# Shaping a minibinder against a transglycosylase SLT domain

A tryptophan on a helix was the landmark of this site, sharing the surface with a phenylalanine, a serine-bearing loop and several charged side chains. The target was a transglycosylase SLT domain-containing protein from unclassified Caudoviricetes, and the binder a helical miniprotein of 94 residues.

Target sequence: MPQQPAPTLPPIASPESNPDAHRPLAWGGYLERLPLFRNRPGSAEKFKARVWWIADTLTKYQGRLFDANDLMACMSFESAGTFDSKTKNPKSSATGLIQFMLTTARDVLKIDHSKLAKMTPEDQLNEVYKYFKWVIDTFGPVSGTADTYMAIFRPATVGKPSETPLFIKGTDAYAVNTGLDVNKDGRILKAEAASKIIERLALGLRPENIG

Starting binder: MSEEEKEREELKEELKELYMDVRMLVDYVEANEDEFSEEEIREIKEVDEENLSGEGTQFILALLKSPNPSIEDLKKAIKILKIVRKVHMKIVNR

A model of the two together, with the target as the first chain:
Amino acid sequence: MPQQPAPTLPPIASPESNPDAHRPLAWGGYLERLPLFRNRPGSAEKFKARVWWIADTLTKYQGRLFDANDLMACMSFESAGTFDSKTKNPKSSATGLIQFMLTTARDVLKIDHSKLAKMTPEDQLNEVYKYFKWVIDTFGPVSGTADTYMAIFRPATVGKPSETPLFIKGTDAYAVNTGLDVNKDGRILKAEAASKIIERLALGLRPENIG
Amino acid sequence: MSEEEKEREELKEELKELYMDVRMLVDYVEANEDEFSEEEIREIKEVDEENLSGEGTQFILALLKSPNPSIEDLKKAIKILKIVRKVHMKIVNR
């Protein structure tokens, strides 16, 4: 297959001219009601169209489904339901829709990390796309709810079994992630971490939230 | 799979895990510099600059994306990252 150049997000003119704005997304109806989007006409439609563009493009790129709904669930979880490009983690540099770390911005995205919080959510999706493409290129195909989250949380585990341990008690990585140890056994398994996104996805697909 | 191919795959997996661990530690210290003494920060900056300067980071990133990295390069990258991790872990866990 000939290699395609890396695509950029297309310009999106208006809601009525963008057919992707009509495909339902997990959390899509909820998103439209958030003041951050409702107070900026056209922004929700642009955001959803760009999420679909990312999913369609990466699906074609990797030859396996990259599900837009999984991405929405991850962004809902990472942003604590705000979908705010400014969402900050108080214990790290993590910022925005998928909690971009300083090292990610510097090494992968090649931007000043401080620029992330200055973007609109729909513009920050450009960086979300670059990040997932980098994960696919480096760690392998990203398909399924668990691996969509692993691409954000622990990319080295993409494609590994659900019982893969992510962190073990007594390690530095475990100490900063103890809240994910659901059964309190001193290990955090891939399935335990992924269960948070599976739950978030189910909520986003409810009639009051989908759209 | 030959013994060499098996070793290469094992080292590639080790490198991926180690790189992600080191990134987490580097990010944690940079986000929390006020929790560390000036001497601790100086020690971290020295090991990071010596090992993870632009050239060192680009070497590791290129190796992670390589379809057929040499075993020599994989071992070199792993050694570099273990040095960085050791210094960060010492200071973070003090």

All structures were generated computationally, and effects on binding were predicted from them rather than measured. Binder helix 1 supplied most of the starting interface, with helices 3 and 4 alongside. Every replacement was made in the binder, on the running best at the time.

## Along helix 1

Trial 1 made E13D+H88F. Binder E13 had formed a salt bridge with target K160, while H88 had no lasting partner. Predicted binding stayed about level. Neither new residue kept hold of the target, suggesting that the bridge was dispensable.

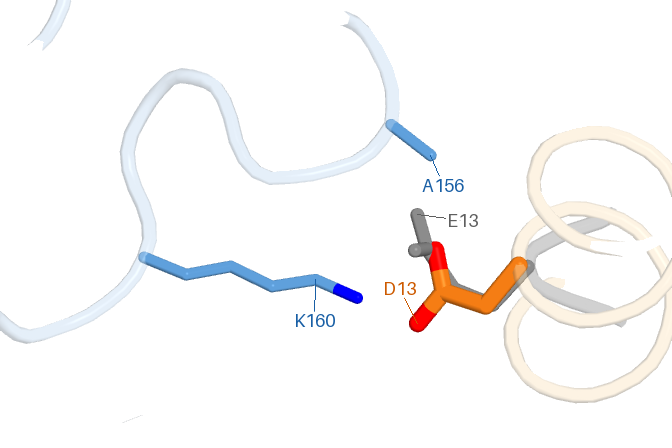
E13D near target A156 and K160, with the old side chain gray, the new one orange and target residues blue. Only one of the repeated predictions is pictured each time, with dashes for its possible hydrogen bonds; the text counts only contacts that most of the models share.

Trial 2 made V26E+D27Y. Binder V26 had rested on target T103; D27 had touched target M101 and hydrogen-bonded to S93 and the backbones of S93 and L102. According to the prediction, the variant bound far worse than the running best. It could not be placed reliably. A tyrosine probably could not reproduce the compact carboxylate's hydrogen bonds, though V26E may have contributed.

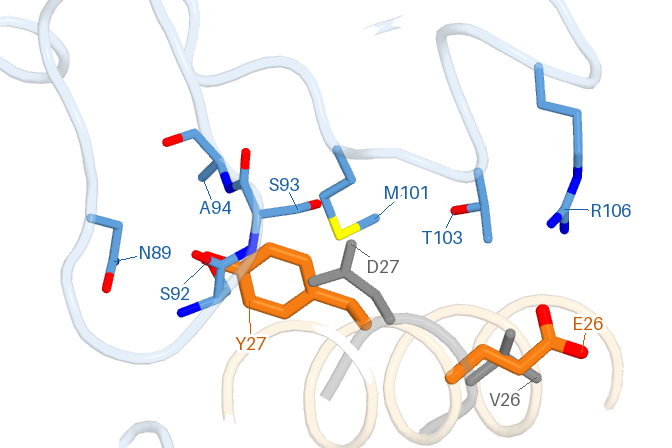
V26E+D27Y laid onto the earlier pose, near target S93, M101, T103 and R106.

Trial 3 made R23M+N93H. Binder R23 had packed against and hydrogen-bonded to target T103 and T104, and N93 had grazed target D172. The pair yielded a binder expected to grip more firmly, and it became the running best. M23 kept only the packing on target T103, H93 brushed target D172 and A175, and binder E30 left target L102. Methionine may have been cheaper to bury than charged arginine, but neither replacement was tested alone.

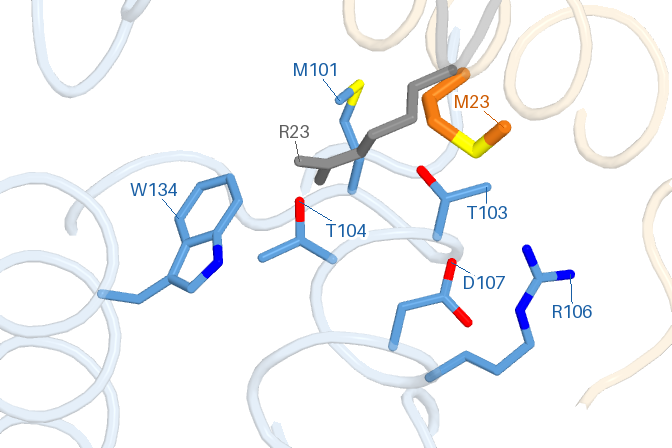
R23M near target M101, T103, T104 and W134.

## Around target W134 and F139

Trial 4 made K16M+K65Y. Binder K16 had lain against target F139, and K65 had just reached target D137 and T138. The computed call was far worse. No dependable bound arrangement emerged, leaving the cause unclear, although removing positive charge near target D137 might have mattered.

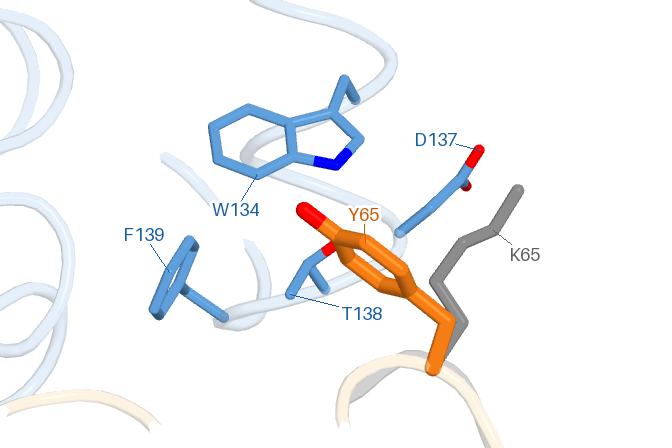
K65Y laid onto the earlier pose, near target W134, D137, T138 and F139.

Trial 5 made M20A alone, where the binder's methionine had nestled against target F139 and P155. Predicted binding dropped sharply. Alanine lost that packing and only skimmed target R154. Its methyl group was probably too short to fill this hydrophobic space.

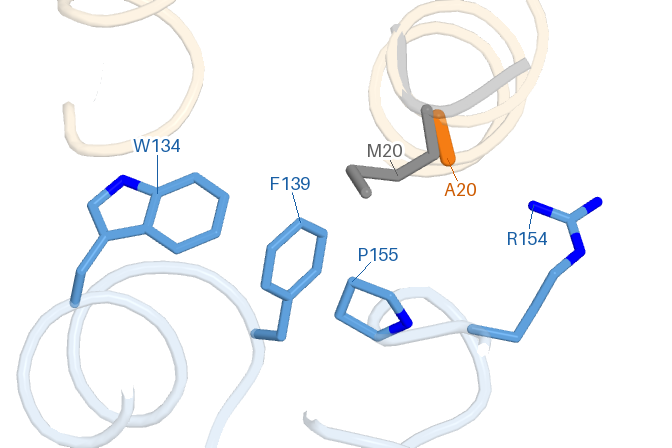
M20A near target W134, F139, R154 and P155.

Trial 6 made L64F on helix 3, where binder L64 had touched target T138. The variant was predicted to bind much like the running best. F64 added contact with target W134; elsewhere, binder K16 and E30 met target T138 and L102, respectively, while binder L25 left target D172. Reaching the tryptophan apparently brought no net benefit.

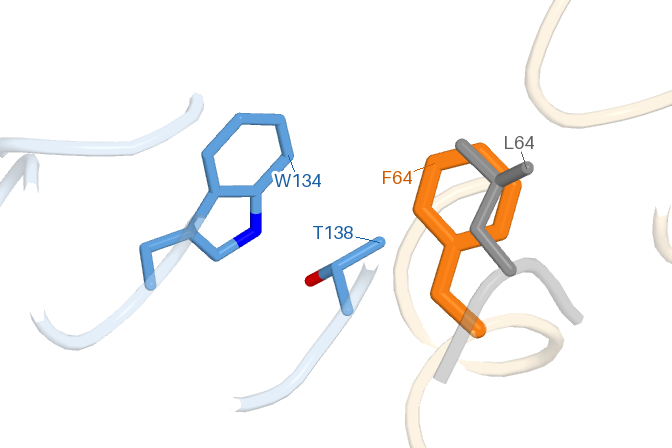
L64F near target W134 and T138.

## The serine loop and binder helix 3

Trial 7 made D27E+Q58N. Binder D27 had engaged target S93, M101 and L102, and Q58 had hydrogen-bonded to target K110. The resulting binder gripped far less firmly in the prediction. Its position on the target was uncertain. Each replacement preserved the functional group but changed its reach by one carbon, so disturbed hydrogen-bond geometry at either position was a plausible cause.

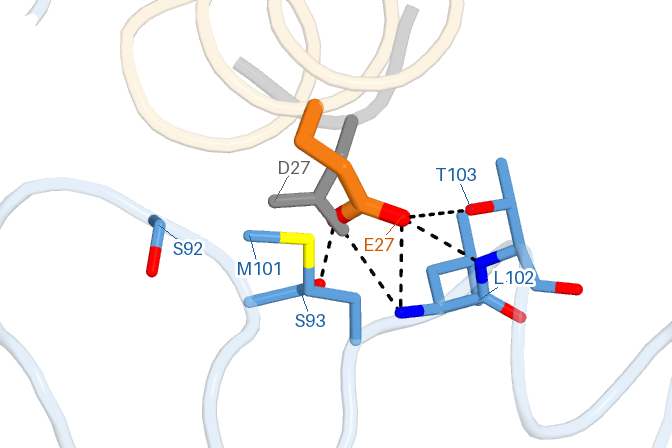
D27E near target S92, S93, M101 and L102.

Trial 8 made L64M, again replacing the binder leucine that lay against target T138. The computed call was far better, and M64 was carried forward. Methionine still touched T138, while binder L25 and M89 lost their packing on target D172. These contacts did not explain the gain. A flexible, unbranched chain may have fitted more comfortably than leucine or phenylalanine.

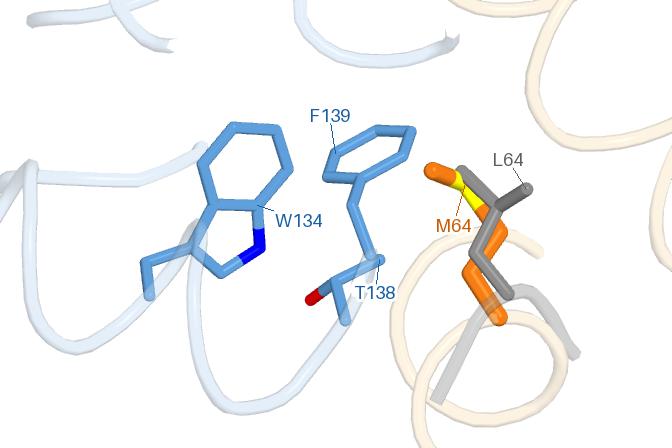
L64M near target W134, T138 and F139.

## Around target T103

Trial 9 made M23L+V26Y, at binder positions that had both rested on target T103. Modelled binding dropped steeply. Both still touched T103, and Y26 also reached target L102. Binder M24 and D27 gained packing, but E17 left target A156, M20 left target F139, and Y19 lost its hydrogen bond to target D107. The new shapes may have shifted helix 1 away from useful partners.

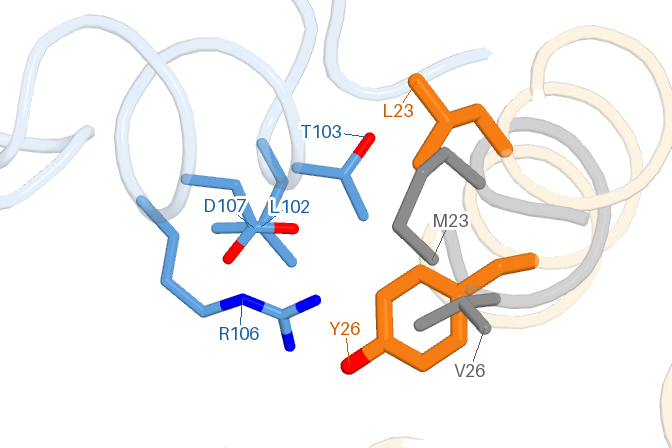
M23L+V26Y near target L102, T103, R106 and D107.

Trial 10 made V26E+H93W. Binder V26 had touched target T103, and H93 had leaned on target D172. According to the prediction, this variant bound worse than the running best. E26 traded its packing for a salt bridge with target R106, and W93 stayed on D172. Binder E17 and L61 lost target A156 and W134, respectively. The new bridge perhaps could not repay the lost packing, though the tryptophan could also have been responsible.

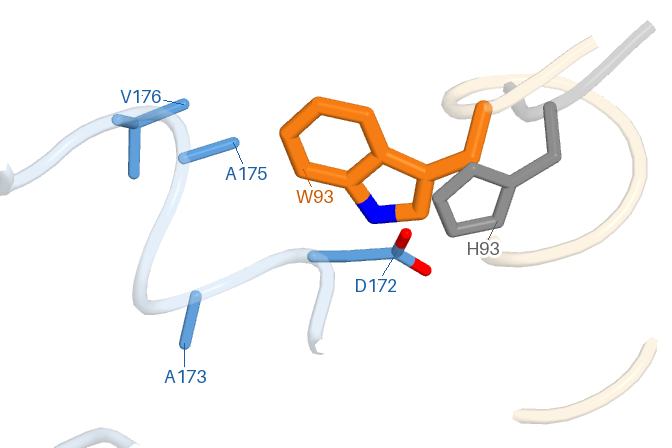
H93W near target D172, A173, A175 and V176.

Trial 11 made E9K+V26I. Binder E9 had no persistent contact, and V26 had sat on target T103. The pair yielded a binder expected to grip about as firmly as the running best. K9 remained unengaged and I26 kept T103. Binder M24 and L25 reached target V176, while binder D21 came near the like-charged target D172. A slightly larger aliphatic residue seemed tolerable at position 26.

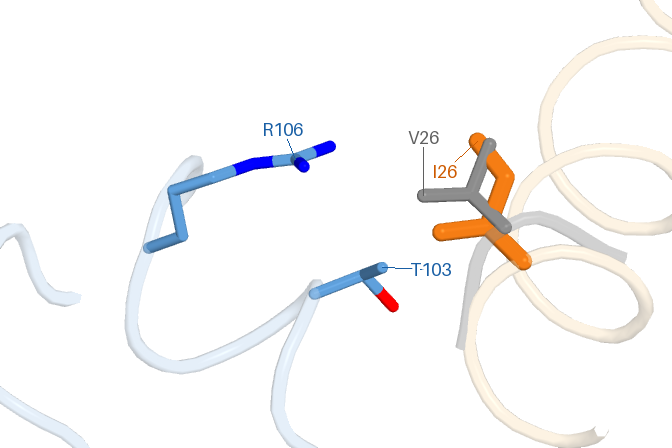
V26I near target T103 and R106.

Trial 12 made D27L+T57E. Binder D27 had hydrogen-bonded to target S93 and L102 and touched M101, while binder T57 had packed against target D107. The computed call was far worse, with no trustworthy placement of the binder. Leucine's side chain could not form hydrogen bonds, and E57 may have repelled D107; either could have caused the loss.

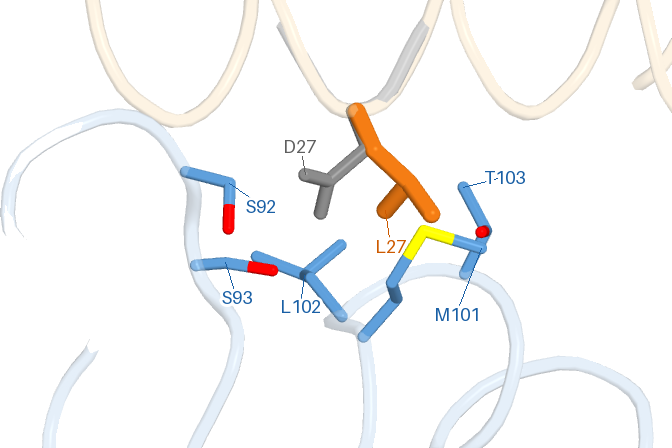
D27L laid onto the earlier pose, near target S92, S93, M101 and L102.

## Near target R154 and K160

Trial 13 made E13K+M24F. Binder E13 had paired with target K160, and M24 had lightly contacted target M101, R154, F167 and A173. Predicted binding dropped. K13 put a positive charge beside target K160, and F24 settled on target V176. Since losing the bridge had been tolerated in trial 1, repulsion or the bulky ring was the likelier cause.

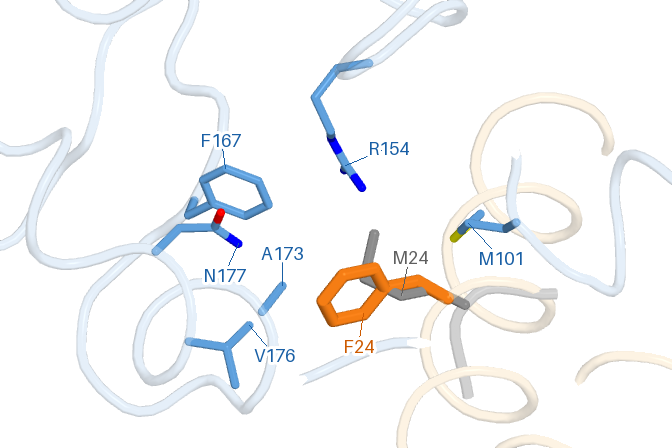
M24F near target M101, R154, F167 and V176.

Trial 14 made E17F+M20I. Binder E17 had touched target A156 and formed a salt bridge with K160, while binder M20 had covered target F139 and P155. The variant was predicted to bind better, and became the running best. F17 spread across target A156, T157 and K160, I20 retained methionine's partners, and binder K65 gained packing on target D137. The ring may have buried more surface while isoleucine, unlike alanine, kept its space filled, but their shares could not be separated.

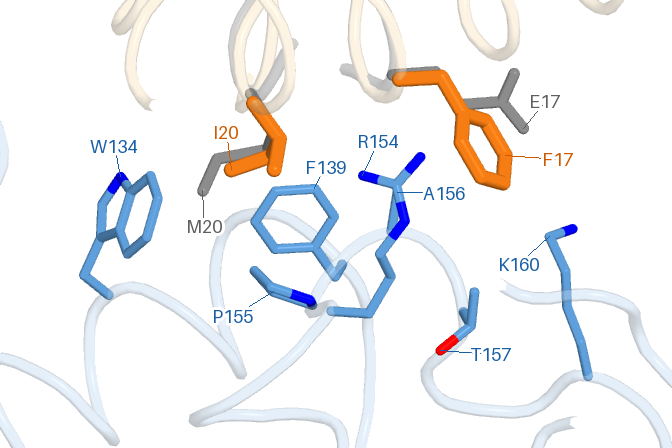
E17F+M20I near target F139, P155, A156, T157 and K160.

## Between target D107 and W134

Trial 15 made L61H, where the binder's leucine had lain against target D107 and W134. This yielded a binder modelled to grip about as firmly as the running best, so leucine stayed. H61 kept the same partners, although binder Q58 lost its hydrogen bond to the D107 backbone and M64 left target F139. Histidine seemed an adequate packing substitute.

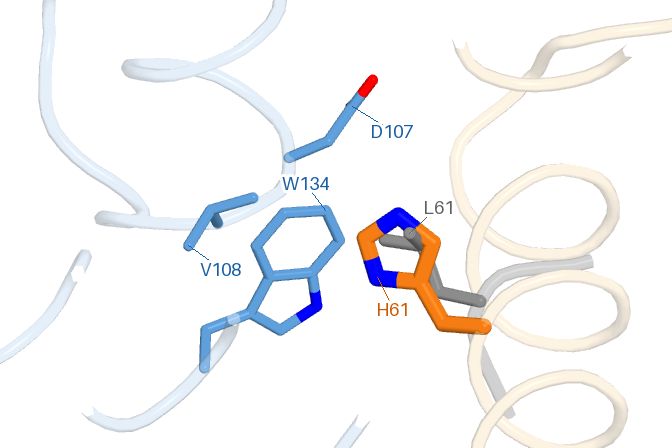
L61H near target D107, V108 and W134.

Trial 16 made D48E+L61H. Binder D48, on helix 2, had no stable target partner, and L61 had touched target D107 and W134. The computed call was no appreciable difference. E48 stayed unengaged and H61 packed as before. Binder M64 again left target F139, while binder N32 gained a hydrogen bond to the backbone of target K91. Position 48 probably mattered little to the interface.

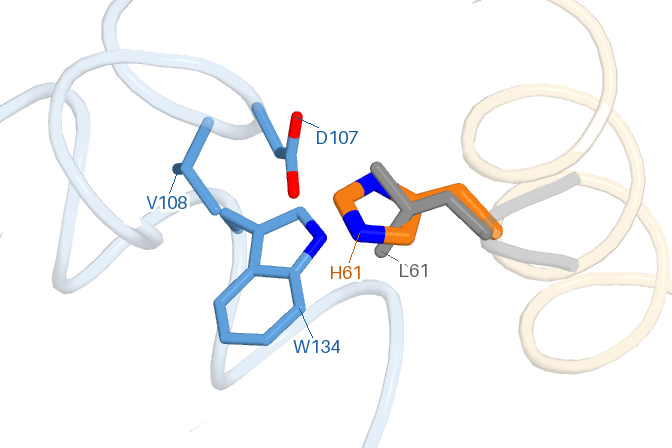
L61H, from D48E+L61H, near target D107, V108 and W134.

## The whole interface

The overall best came from trial 14 and carried E17F+M20I+R23M+L64M+N93H. It was predicted to bind far better than the start, with a confidently modelled interface.

Final binder: MSEEEKEREELKEELKFLYIDVMMLVDYVEANEDEFSEEEIREIKEVDEENLSGEGTQFILALMKSPNPSIEDLKKAIKILKIVRKVHMKIVHR

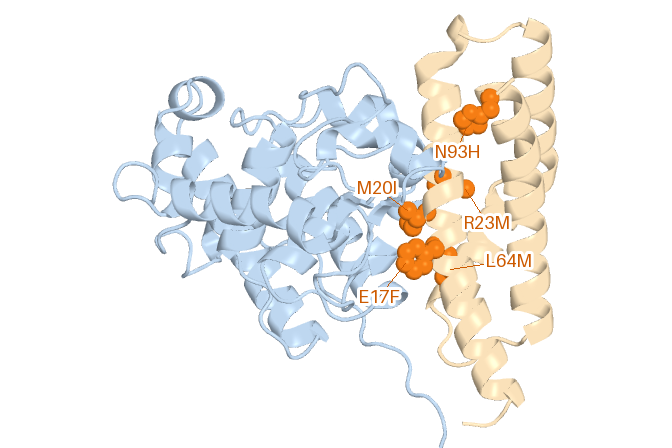
The final complex, with the target pale blue, the binder pale orange and side chains that differ from the start as orange spheres.

The predictions favored a largely hydrophobic helix 1 face: methionine or isoleucine at binder position 20 against target F139 and P155, and valine or isoleucine at 26 against target T103. Phenylalanine at 17 and methionine at 23 belonged to favored pairs. The clearest single predicted gain was methionine at 64 on helix 3, beside target T138, while position 61 accepted leucine or histidine.

The favored designs also kept their polar contacts, with binder D27 at target S93 and L102, binder D21 at target R154 (never varied), and binder Q58 at target K110. Every variant lacking D27 was predicted to bind far worse, although each carried a second replacement. The predictions argued against alanine at 20 and, on the weaker evidence of paired replacements, against glutamate or tyrosine at 26, lysine at 13 with phenylalanine at 24, and giving up binder K16 and K65 together.